# A minibinder against a DUF1905 domain-containing protein

A lone tryptophan marked the binding site on the target, a DUF1905 domain-containing protein from Cytophagales. It lay in a loop beside a helical surface rich in alanine, glutamate and arginine.

Target sequence: MEPTHTFQAQLEPGGPSFMPTQIVVVPPLVLEVLGGKATKRVTGTVNGHAVRLGLLPLPGGGRYLMFSKDLCSAAGIQLGQHLTITLAPDPQPDYVELPAELAEALEAWPEAEASFARHSGSMRRAMARHVASARQAETRARRAVELTERLALNGHPFRK

Starting minibinder: MSEAARNFFYEAEMAGNDDNSEGGPIGWLILVISGYIIIAISQALIEILEEYKRRHGGENEAIDREVDLWITLNQQTIERHEKLLSLLLRN

The predicted pose of the binder on its target:
Amino acid sequence: MEPTHTFQAQLEPGGPSFMPTQIVVVPPLVLEVLGGKATKRVTGTVNGHAVRLGLLPLPGGGRYLMFSKDLCSAAGIQLGQHLTITLAPDPQPDYVELPAELAEALEAWPEAEASFARHSGSMRRAMARHVASARQAETRARRAVELTERLALNGHPFRK
Amino acid sequence: MSEAARNFFYEAEMAGNDDNSEGGPIGWLILVISGYIIIAISQALIEILEEYKRRHGGENEAIDREVDLWITLNQQTIERHEKLLSLLLRN
Repeated sequence: MEPTHTFQAQLEPGGPSFMPTQIVVVPPLVLEVLGGKATKRVTGTVNGHAVRLGLLPLPGGGRYLMFSKDLCSAAGIQLGQHLTITLAPDPQPDYVELPAELAEALEAWPEAEASFARHSGSMRRAMARHVASARQAETRARRAVELTERLALNGHPFRK
Repeated sequence: MSEAARNFFYEAEMAGNDDNSEGGPIGWLILVISGYIIIAISQALIEILEEYKRRHGGENEAIDREVDLWITLNQQTIERHEKLLSLLLRN
């Protein structure tokens, strides 16, 4: 069963005060039909534009979706706009697509690859996006090597 | 750290921050230079250990095993950093 659930919501300012961002608060009824607290990530659309996002907790209860500046630009949406949002639970919430540079660096260093695999899906996504977000191949390679070295050094404490 | 807390920091960082700093050419150059230095040091250590084996191999089995382990570890270090340099230097 993979029903999608459609609702209307306003894109509003929110998120942590040190990193203000654009959010959509997900209605409690929609959260319940998405699987309640068991569902950590969702897929769907925002005004027809595909999204794959995590559900983040609000103070005092409830959950929201955080929209990056890049996602807002790609979807053609902005603060204050009312959006049509369709969501379903993400069938593979732990899947992380690795940029080629990171995959290559990890393959070169087995201890780093093992350390990478032990991290949560969210942390692995953060590392992957840190590499992938660089526009220049040189910067992607540098970030991949730096992450790989940190992963290897913070791996098994008795190897070095 | 709970997965919920890690999801929060990940999604917050990706959604709200436009001011990501890039390391630029100096950071890349430091990694390239560091890679060459590590390879050179590992090559020098292998040469020292292989000279020890030529002069003293067979005198103590436990020491021989440790020396072989250290040679192997430095060979692995060279191979690893050659691969990382290939990645850094690729156009």

All structures and binding effects described here were computed, and none was tested experimentally. Every substitution was in the binder.

## Helix 1 and the helical face of the target

Step 1 put lysine in place of Glu11 and tryptophan in place of Ala15, both in helix 1. My guess from the models was that binding stayed about the same. The charge reversal removed a salt bridge to target Arg41, while Trp15 reached target His130 as the binder shifted, perhaps compensating. Neither substitution was kept.

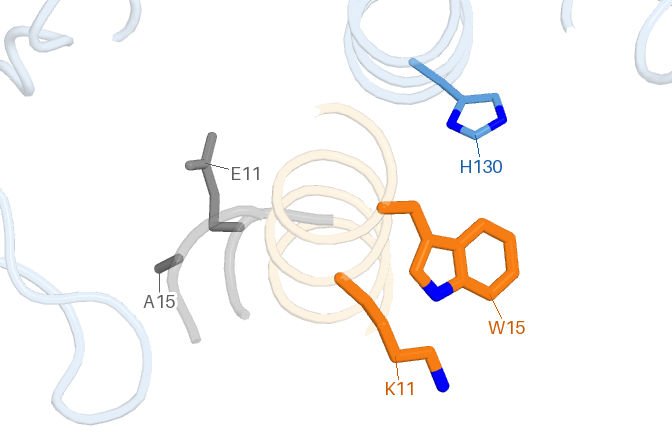
Lys11 and Trp15 near target His130, with old side chains overlaid in gray, new ones orange and the target blue. Throughout, dashed lines are the polar contacts of just the one model drawn; the text follows the consensus of the predictions, so the two can differ.

Step 2 tried arginine in place of Ala15 and lysine in place of Leu84. Against the target, this variant was predicted to perform far worse than the start. No reliable pose emerged. Leu84, in helix 3, had nestled among target Ala105, Trp109 and Val145, where burying a charge could be costly, though Arg15 may also have contributed.

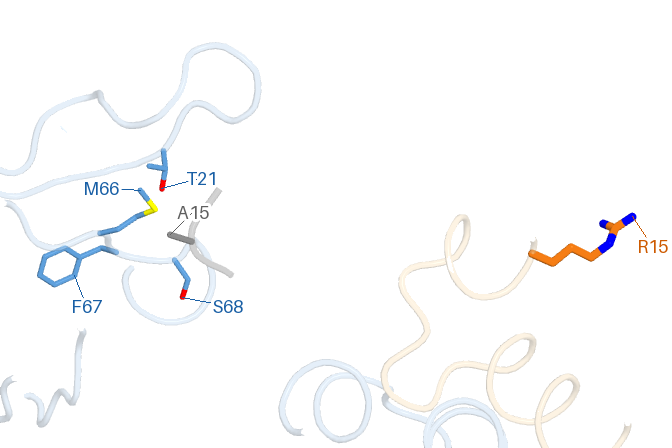
Arg15, laid onto the earlier pose, with target Thr21, Met66, Phe67 and Ser68.

Step 3 introduced aspartate in place of Gly16 and, in helix 2, tyrosine in place of Trp28. The computed outcome for target engagement was essentially no change, so the start was retained. Asp16 found no lasting partner, and the smaller aromatic ring still met target Glu138 and Arg142.

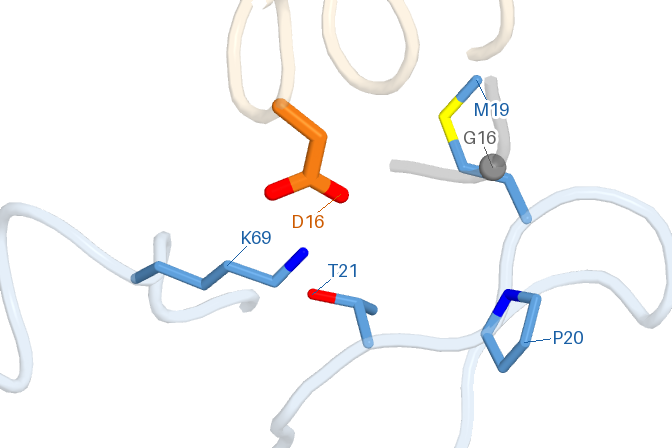
Asp16 with target Met19, Pro20, Thr21 and Lys69, the old binder overlaid.

Step 4 put phenylalanine in place of Tyr10 and isoleucine in place of Leu87. I expected similar binding from the models, and the start stayed. Without its hydroxyl, the ring moved from target Ala126 to Met123 in a shifted pose, while Ile87 kept leucine's neighbors and added target Glu104.

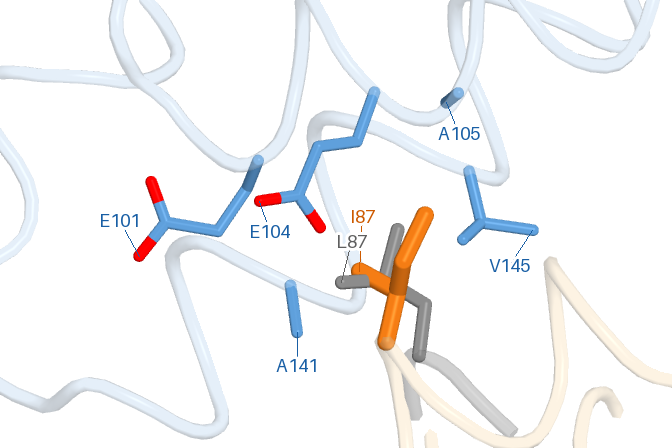
Ile87 with target Glu101, Glu104, Ala105 and Ala141.

Step 5 tried arginine in place of Glu13 and leucine in place of Ala15. The variant's predicted performance was on par with the start, which it did not replace. Position 13 let go of target Met19, binder Ala12 picked it up, and Leu15 only grazed target Arg129.

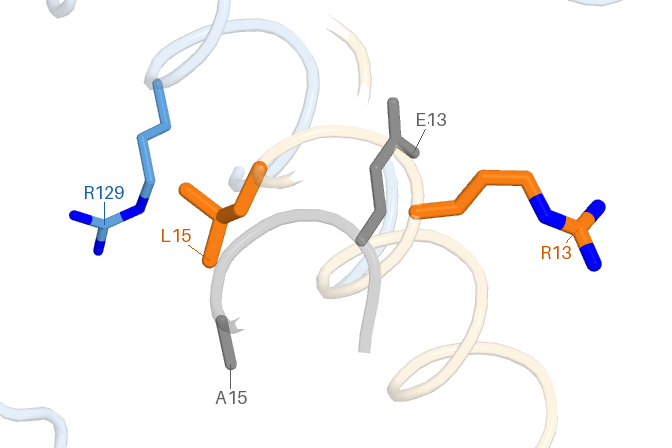
Arg13 and Leu15 with target Arg129, the old binder overlaid.

## Helix 1 around target Phe18, Ser122 and Arg129

Step 6 introduced tyrosine in place of Phe8 and lysine in place of Phe9. The predicted outcome was a large improvement, and both were carried forward. Phe8 had rested on target Pro16 and Leu56. With the binder repositioned, Tyr8 lay against target Met19, Met66 and Arg129, hydrogen bonding to the arginine. Lys9 met target Phe18, where Phe9 had lacked a steady partner, and lysine's long carbon stem plausibly suited that ring. Either substitution could have driven the gain.

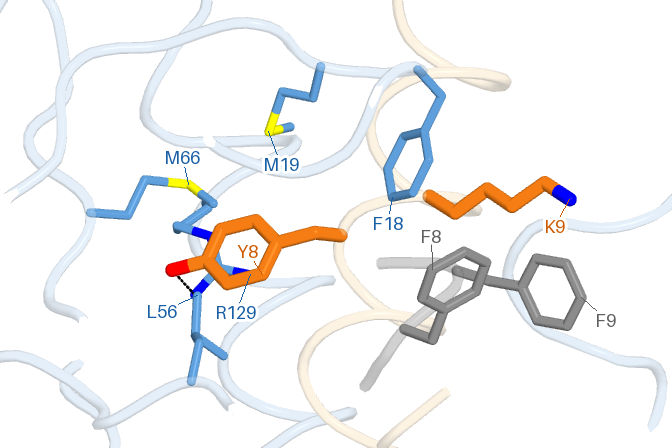
Tyr8 and Lys9 with target Phe18, Met19, Leu56, Met66 and Arg129, the old binder overlaid.

Step 7 put phenylalanine in place of Asn7 and aspartate in place of Tyr10. My reading of the predictions was that binding weakened. Position 7 traded its hydrogen bond to target Ser122 for nonpolar contact with Leu56 and Met66. Asp10 bonded to Ser122 instead, but tyrosine's hold on target His156, Phe158 and Arg159 was gone, possibly the greater cost.

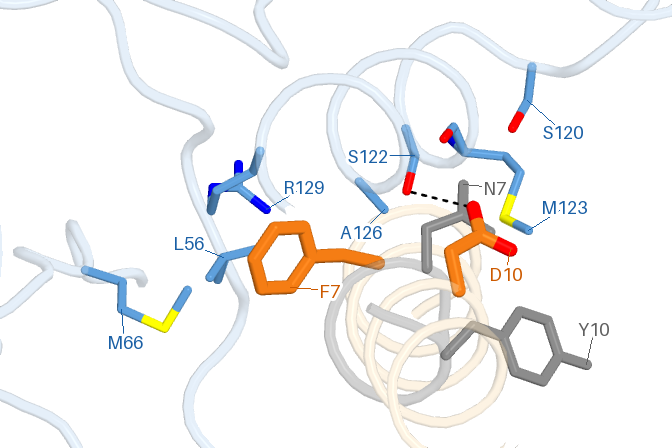
Phe7 and Asp10 with target Leu56, Met66, Ser122 and Met123, the old binder overlaid.

Step 8 tried arginine in place of Lys9 and isoleucine in place of Leu87. In the models, this variant performed worse than the best design so far. Both positions kept their partners, offering no local explanation, although binder Glu3 and Met14 lost packing against target Ser122 and His130, respectively.

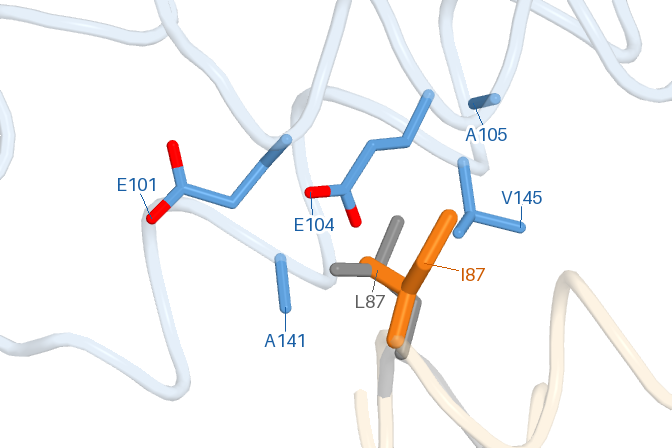
Ile87 among target Glu101, Glu104, Ala105, Ala141 and Val145.

Step 9 introduced aspartate in place of Asn7 and isoleucine in place of Lys83. The computed outcome for engagement was a loss. Asp7 added salt bridges to target Arg41 and Arg125, and Ile83 still touched target Ala108. However, binder Glu3 lost its hydrogen bond to target Ser120 and approached the like-charged Asp94, which may have helped outweigh the new pairings.

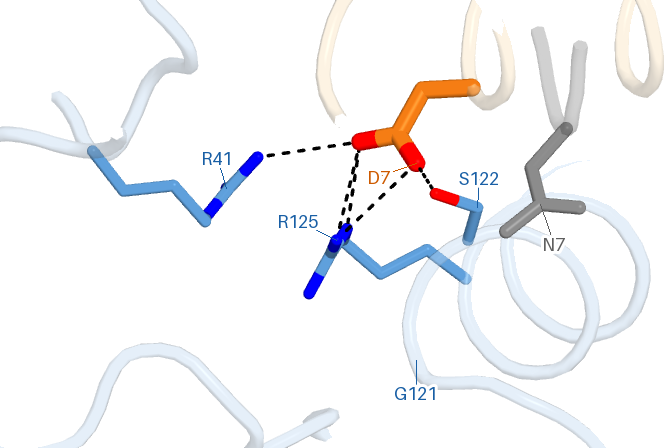
Asp7 with target Arg41, Ser122 and Arg125, the old binder overlaid.

Step 10 put arginine in place of Tyr8 and phenylalanine in place of Met14. My guess from the models was that binding hardly changed, and neither was kept. Both retained the earlier packing partners. Arg8 gave up the hydrogen bond to target Arg129 and brought a like charge near it, perhaps offset by binder Glu11 settling against target Ala126 and Phe158.

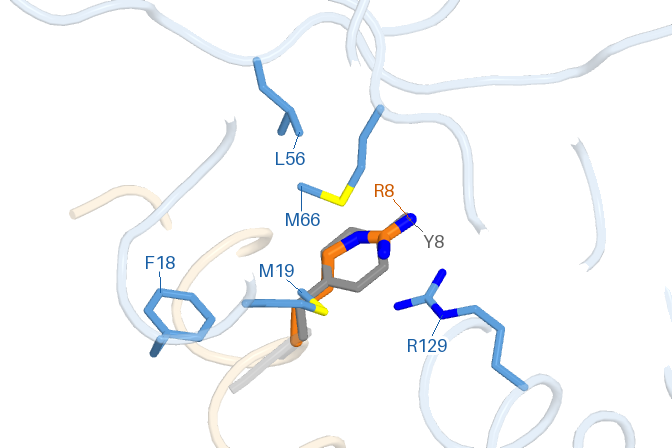
Arg8 with target Met19, Met66 and Arg129.

Step 11 tried glutamate in place of Tyr8 and tyrosine in place of His81. This variant was predicted to fare worse than the best design so far. Glu8 paired with target Arg41 in an altered pose, leaving Met19, Met66 and Arg129. Tyr81 stayed on target Trp109 and gained a hydrogen bond to Glu149. The added polar contacts apparently did not repay the lost packing.

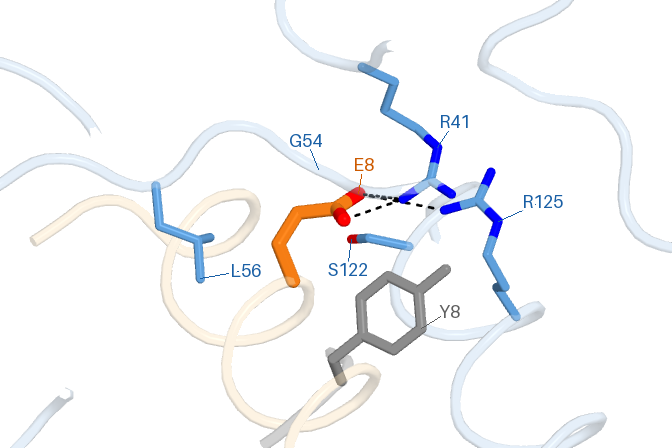
Glu8 with target Arg41, Leu56 and Arg125, the old binder overlaid.

Step 12 introduced glutamine in place of Lys9 and proline in place of Asp18. The modeled outcome was a loss of engagement. Gln9 still touched target Phe18, but the salt bridges from position 18 to target Arg142 and Arg143 disappeared. Proline, lacking a backbone amide hydrogen, may also have disturbed helix 1.

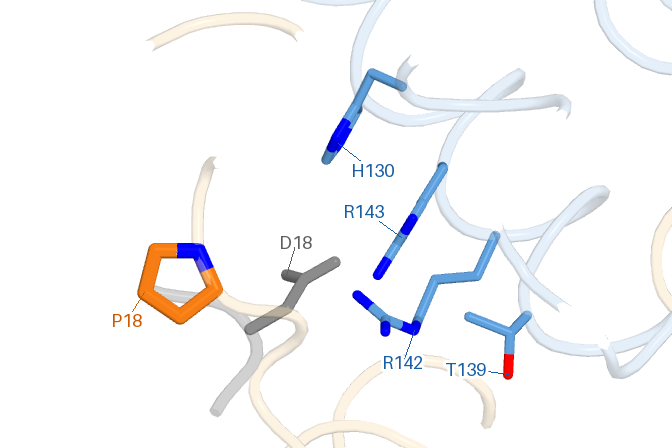
Pro18 with target His130, Thr139, Arg142 and Arg143.

Step 13 put glutamate in place of Ala4 and arginine in place of Tyr8. I expected stronger binding from the models, and both were carried forward. Ala4 had only brushed the target, whereas Glu4 leaned on target Leu56, hydrogen bonded to Ser122 and formed a salt bridge with Arg129. Arg8 kept tyrosine's packing partners. Since it had brought no gain alongside Phe14, Glu4 seemed the likelier contributor, possibly by easing repulsion between the arginines.

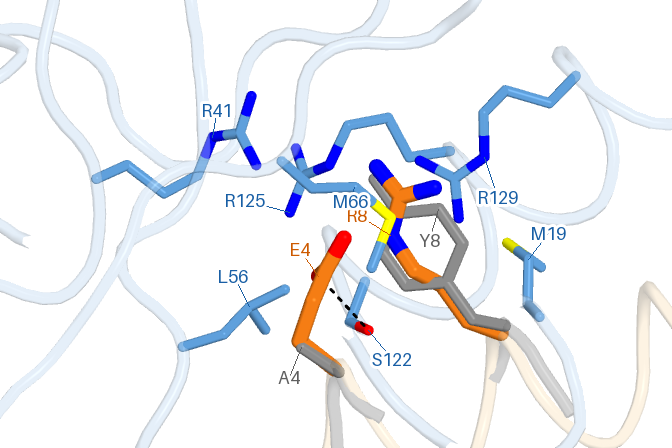
Glu4 and Arg8 with target Met19, Leu56, Met66, Ser122 and Arg129.

## Target Arg142 and its neighbors

Step 14 tried tryptophan in place of Arg8 and glutamine in place of Asp18. Against the target, the variant's computed performance fell below the best design so far. The binder moved, and the bulky Trp8 lay on target Met123 instead of Met19, Met66 and Arg129. Neutral Gln18 lost the salt bridges to target Arg142 and Arg143, as proline had, suggesting that the charge mattered.

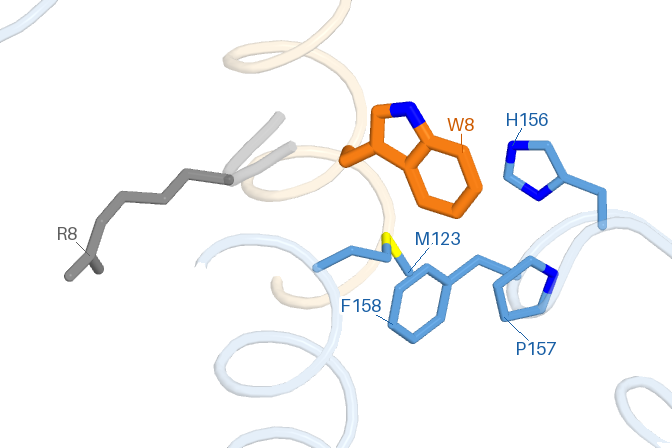
Trp8 with target Met123, His156, Pro157 and Phe158, the old binder overlaid.

Step 15 introduced arginine in place of Gly27 and isoleucine in place of Leu31, both in helix 2. The predicted outcome was an improvement, and both were kept. Glycine had scarcely reached target Arg142. Arg27 lay along it despite their like charges and formed a salt bridge with target Glu146. Ile31 retained Glu146 but left target Arg142 and Val145, while binder Asp19 paired with target Arg143. Charge pairing, or a steadier helix without glycine, could have explained the gain.

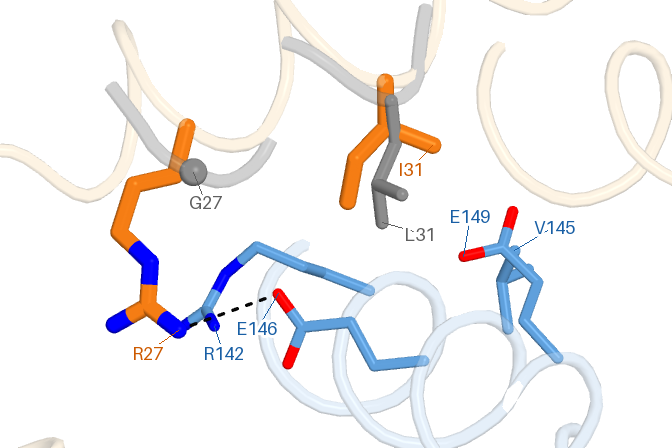
Arg27 and Ile31 with target Arg142, Val145, Glu146 and Glu149.

## The binder's amino-terminal contacts

Step 16 put aspartate in place of Glu4 and histidine in place of Arg8. My guess from the predictions was that the pair weakened binding. The shorter Asp4 kept target Leu56 and Ser122. His8 exchanged target Met66 for Met19 and hydrogen bonded to Arg129, while binder Glu11 left target Ala126. These contacts did not clearly explain the decline.

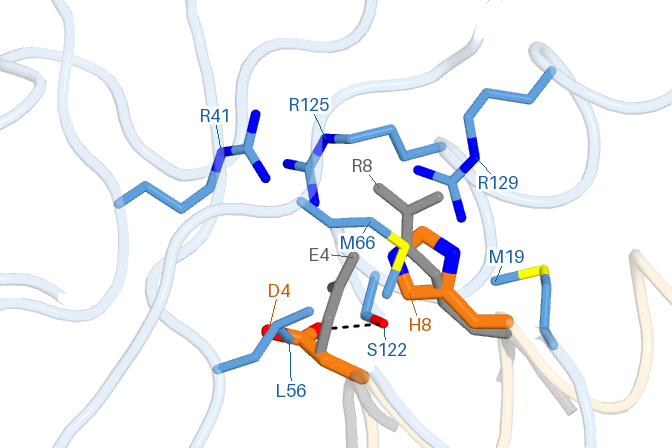
Asp4 and His8 with target Met19, Leu56, Met66, Ser122 and Arg129.

Step 17 tried asparagine in place of Lys9 and lysine in place of Glu13. The variant was predicted to perform worse than the best design so far. Asn9 still met target Phe18, and Lys13 had no stable partner. The cost may have been indirect, since binder Glu11 and Met14 withdrew from target Ala126 and His130, respectively.

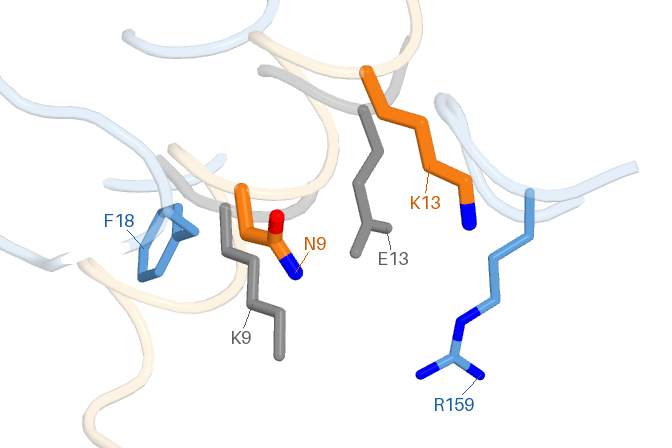
Asn9 and Lys13 with target Phe18 and Arg159.

Step 18 introduced leucine in place of Ser2, in the opening loop, and isoleucine in place of Leu87. The computed outcome for engagement was a loss. Position 2 ceded target Pro57 to binder Met1. Ile87 kept the same partners, although binder Leu84 slipped off target Ala108. Which substitution was responsible remained unclear.

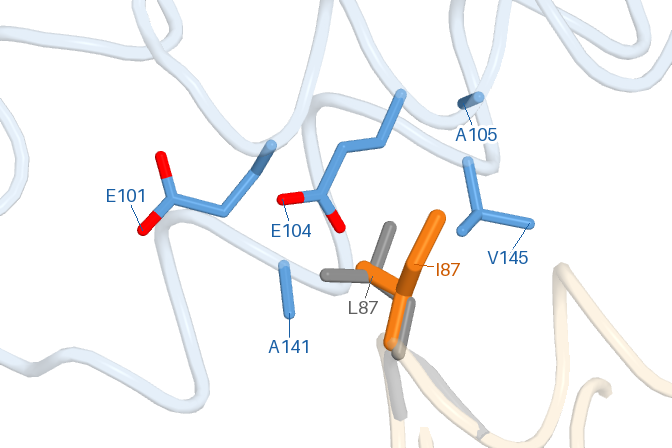
Ile87 beside target Glu101, Glu104, Ala105 and Ala141.

## The whole interface

The best design overall came from step 15 and was predicted to bind far better than the start. It carried the substitutions to Glu4, Arg8, Lys9, Arg27 and Ile31.

Final sequence: MSEEARNRKYEAEMAGNDDNSEGGPIRWLIIVISGYIIIAISQALIEILEEYKRRHGGENEAIDREVDLWITLNQQTIERHEKLLSLLLRN

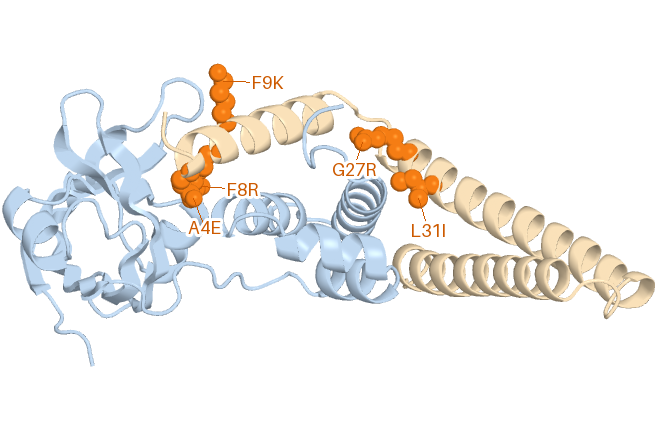
The final complex, with the target pale blue, the binder pale orange and side chains that differ from the start as orange spheres.

Because substitutions came in pairs, preferences at single positions remained inferences. In helix 1, the predictions favored glutamate at 4 against target Leu56 and Ser122, arginine or tyrosine at 8 reaching target Met66, and lysine at 9 on target Phe18. They also favored keeping Asn7 bonded to target Ser122, an aromatic ring at 10 beside target Phe158, and an acid at 18 facing target Arg142 and Arg143. In helix 2 they favored Arg27 with Ile31 at target Glu146, and in helix 3 the leucines at 84, 87 and 88 covered the nonpolar patch of target Ala105, Trp109, Ala141 and Val145.

The predictions disfavored variants that put a charge at 84, removed the acid at 18, replaced Asn7 or Lys9, or carried glutamate, tryptophan or histidine at 8. An added salt bridge was no assurance of better predicted binding when existing contacts were lost along the way.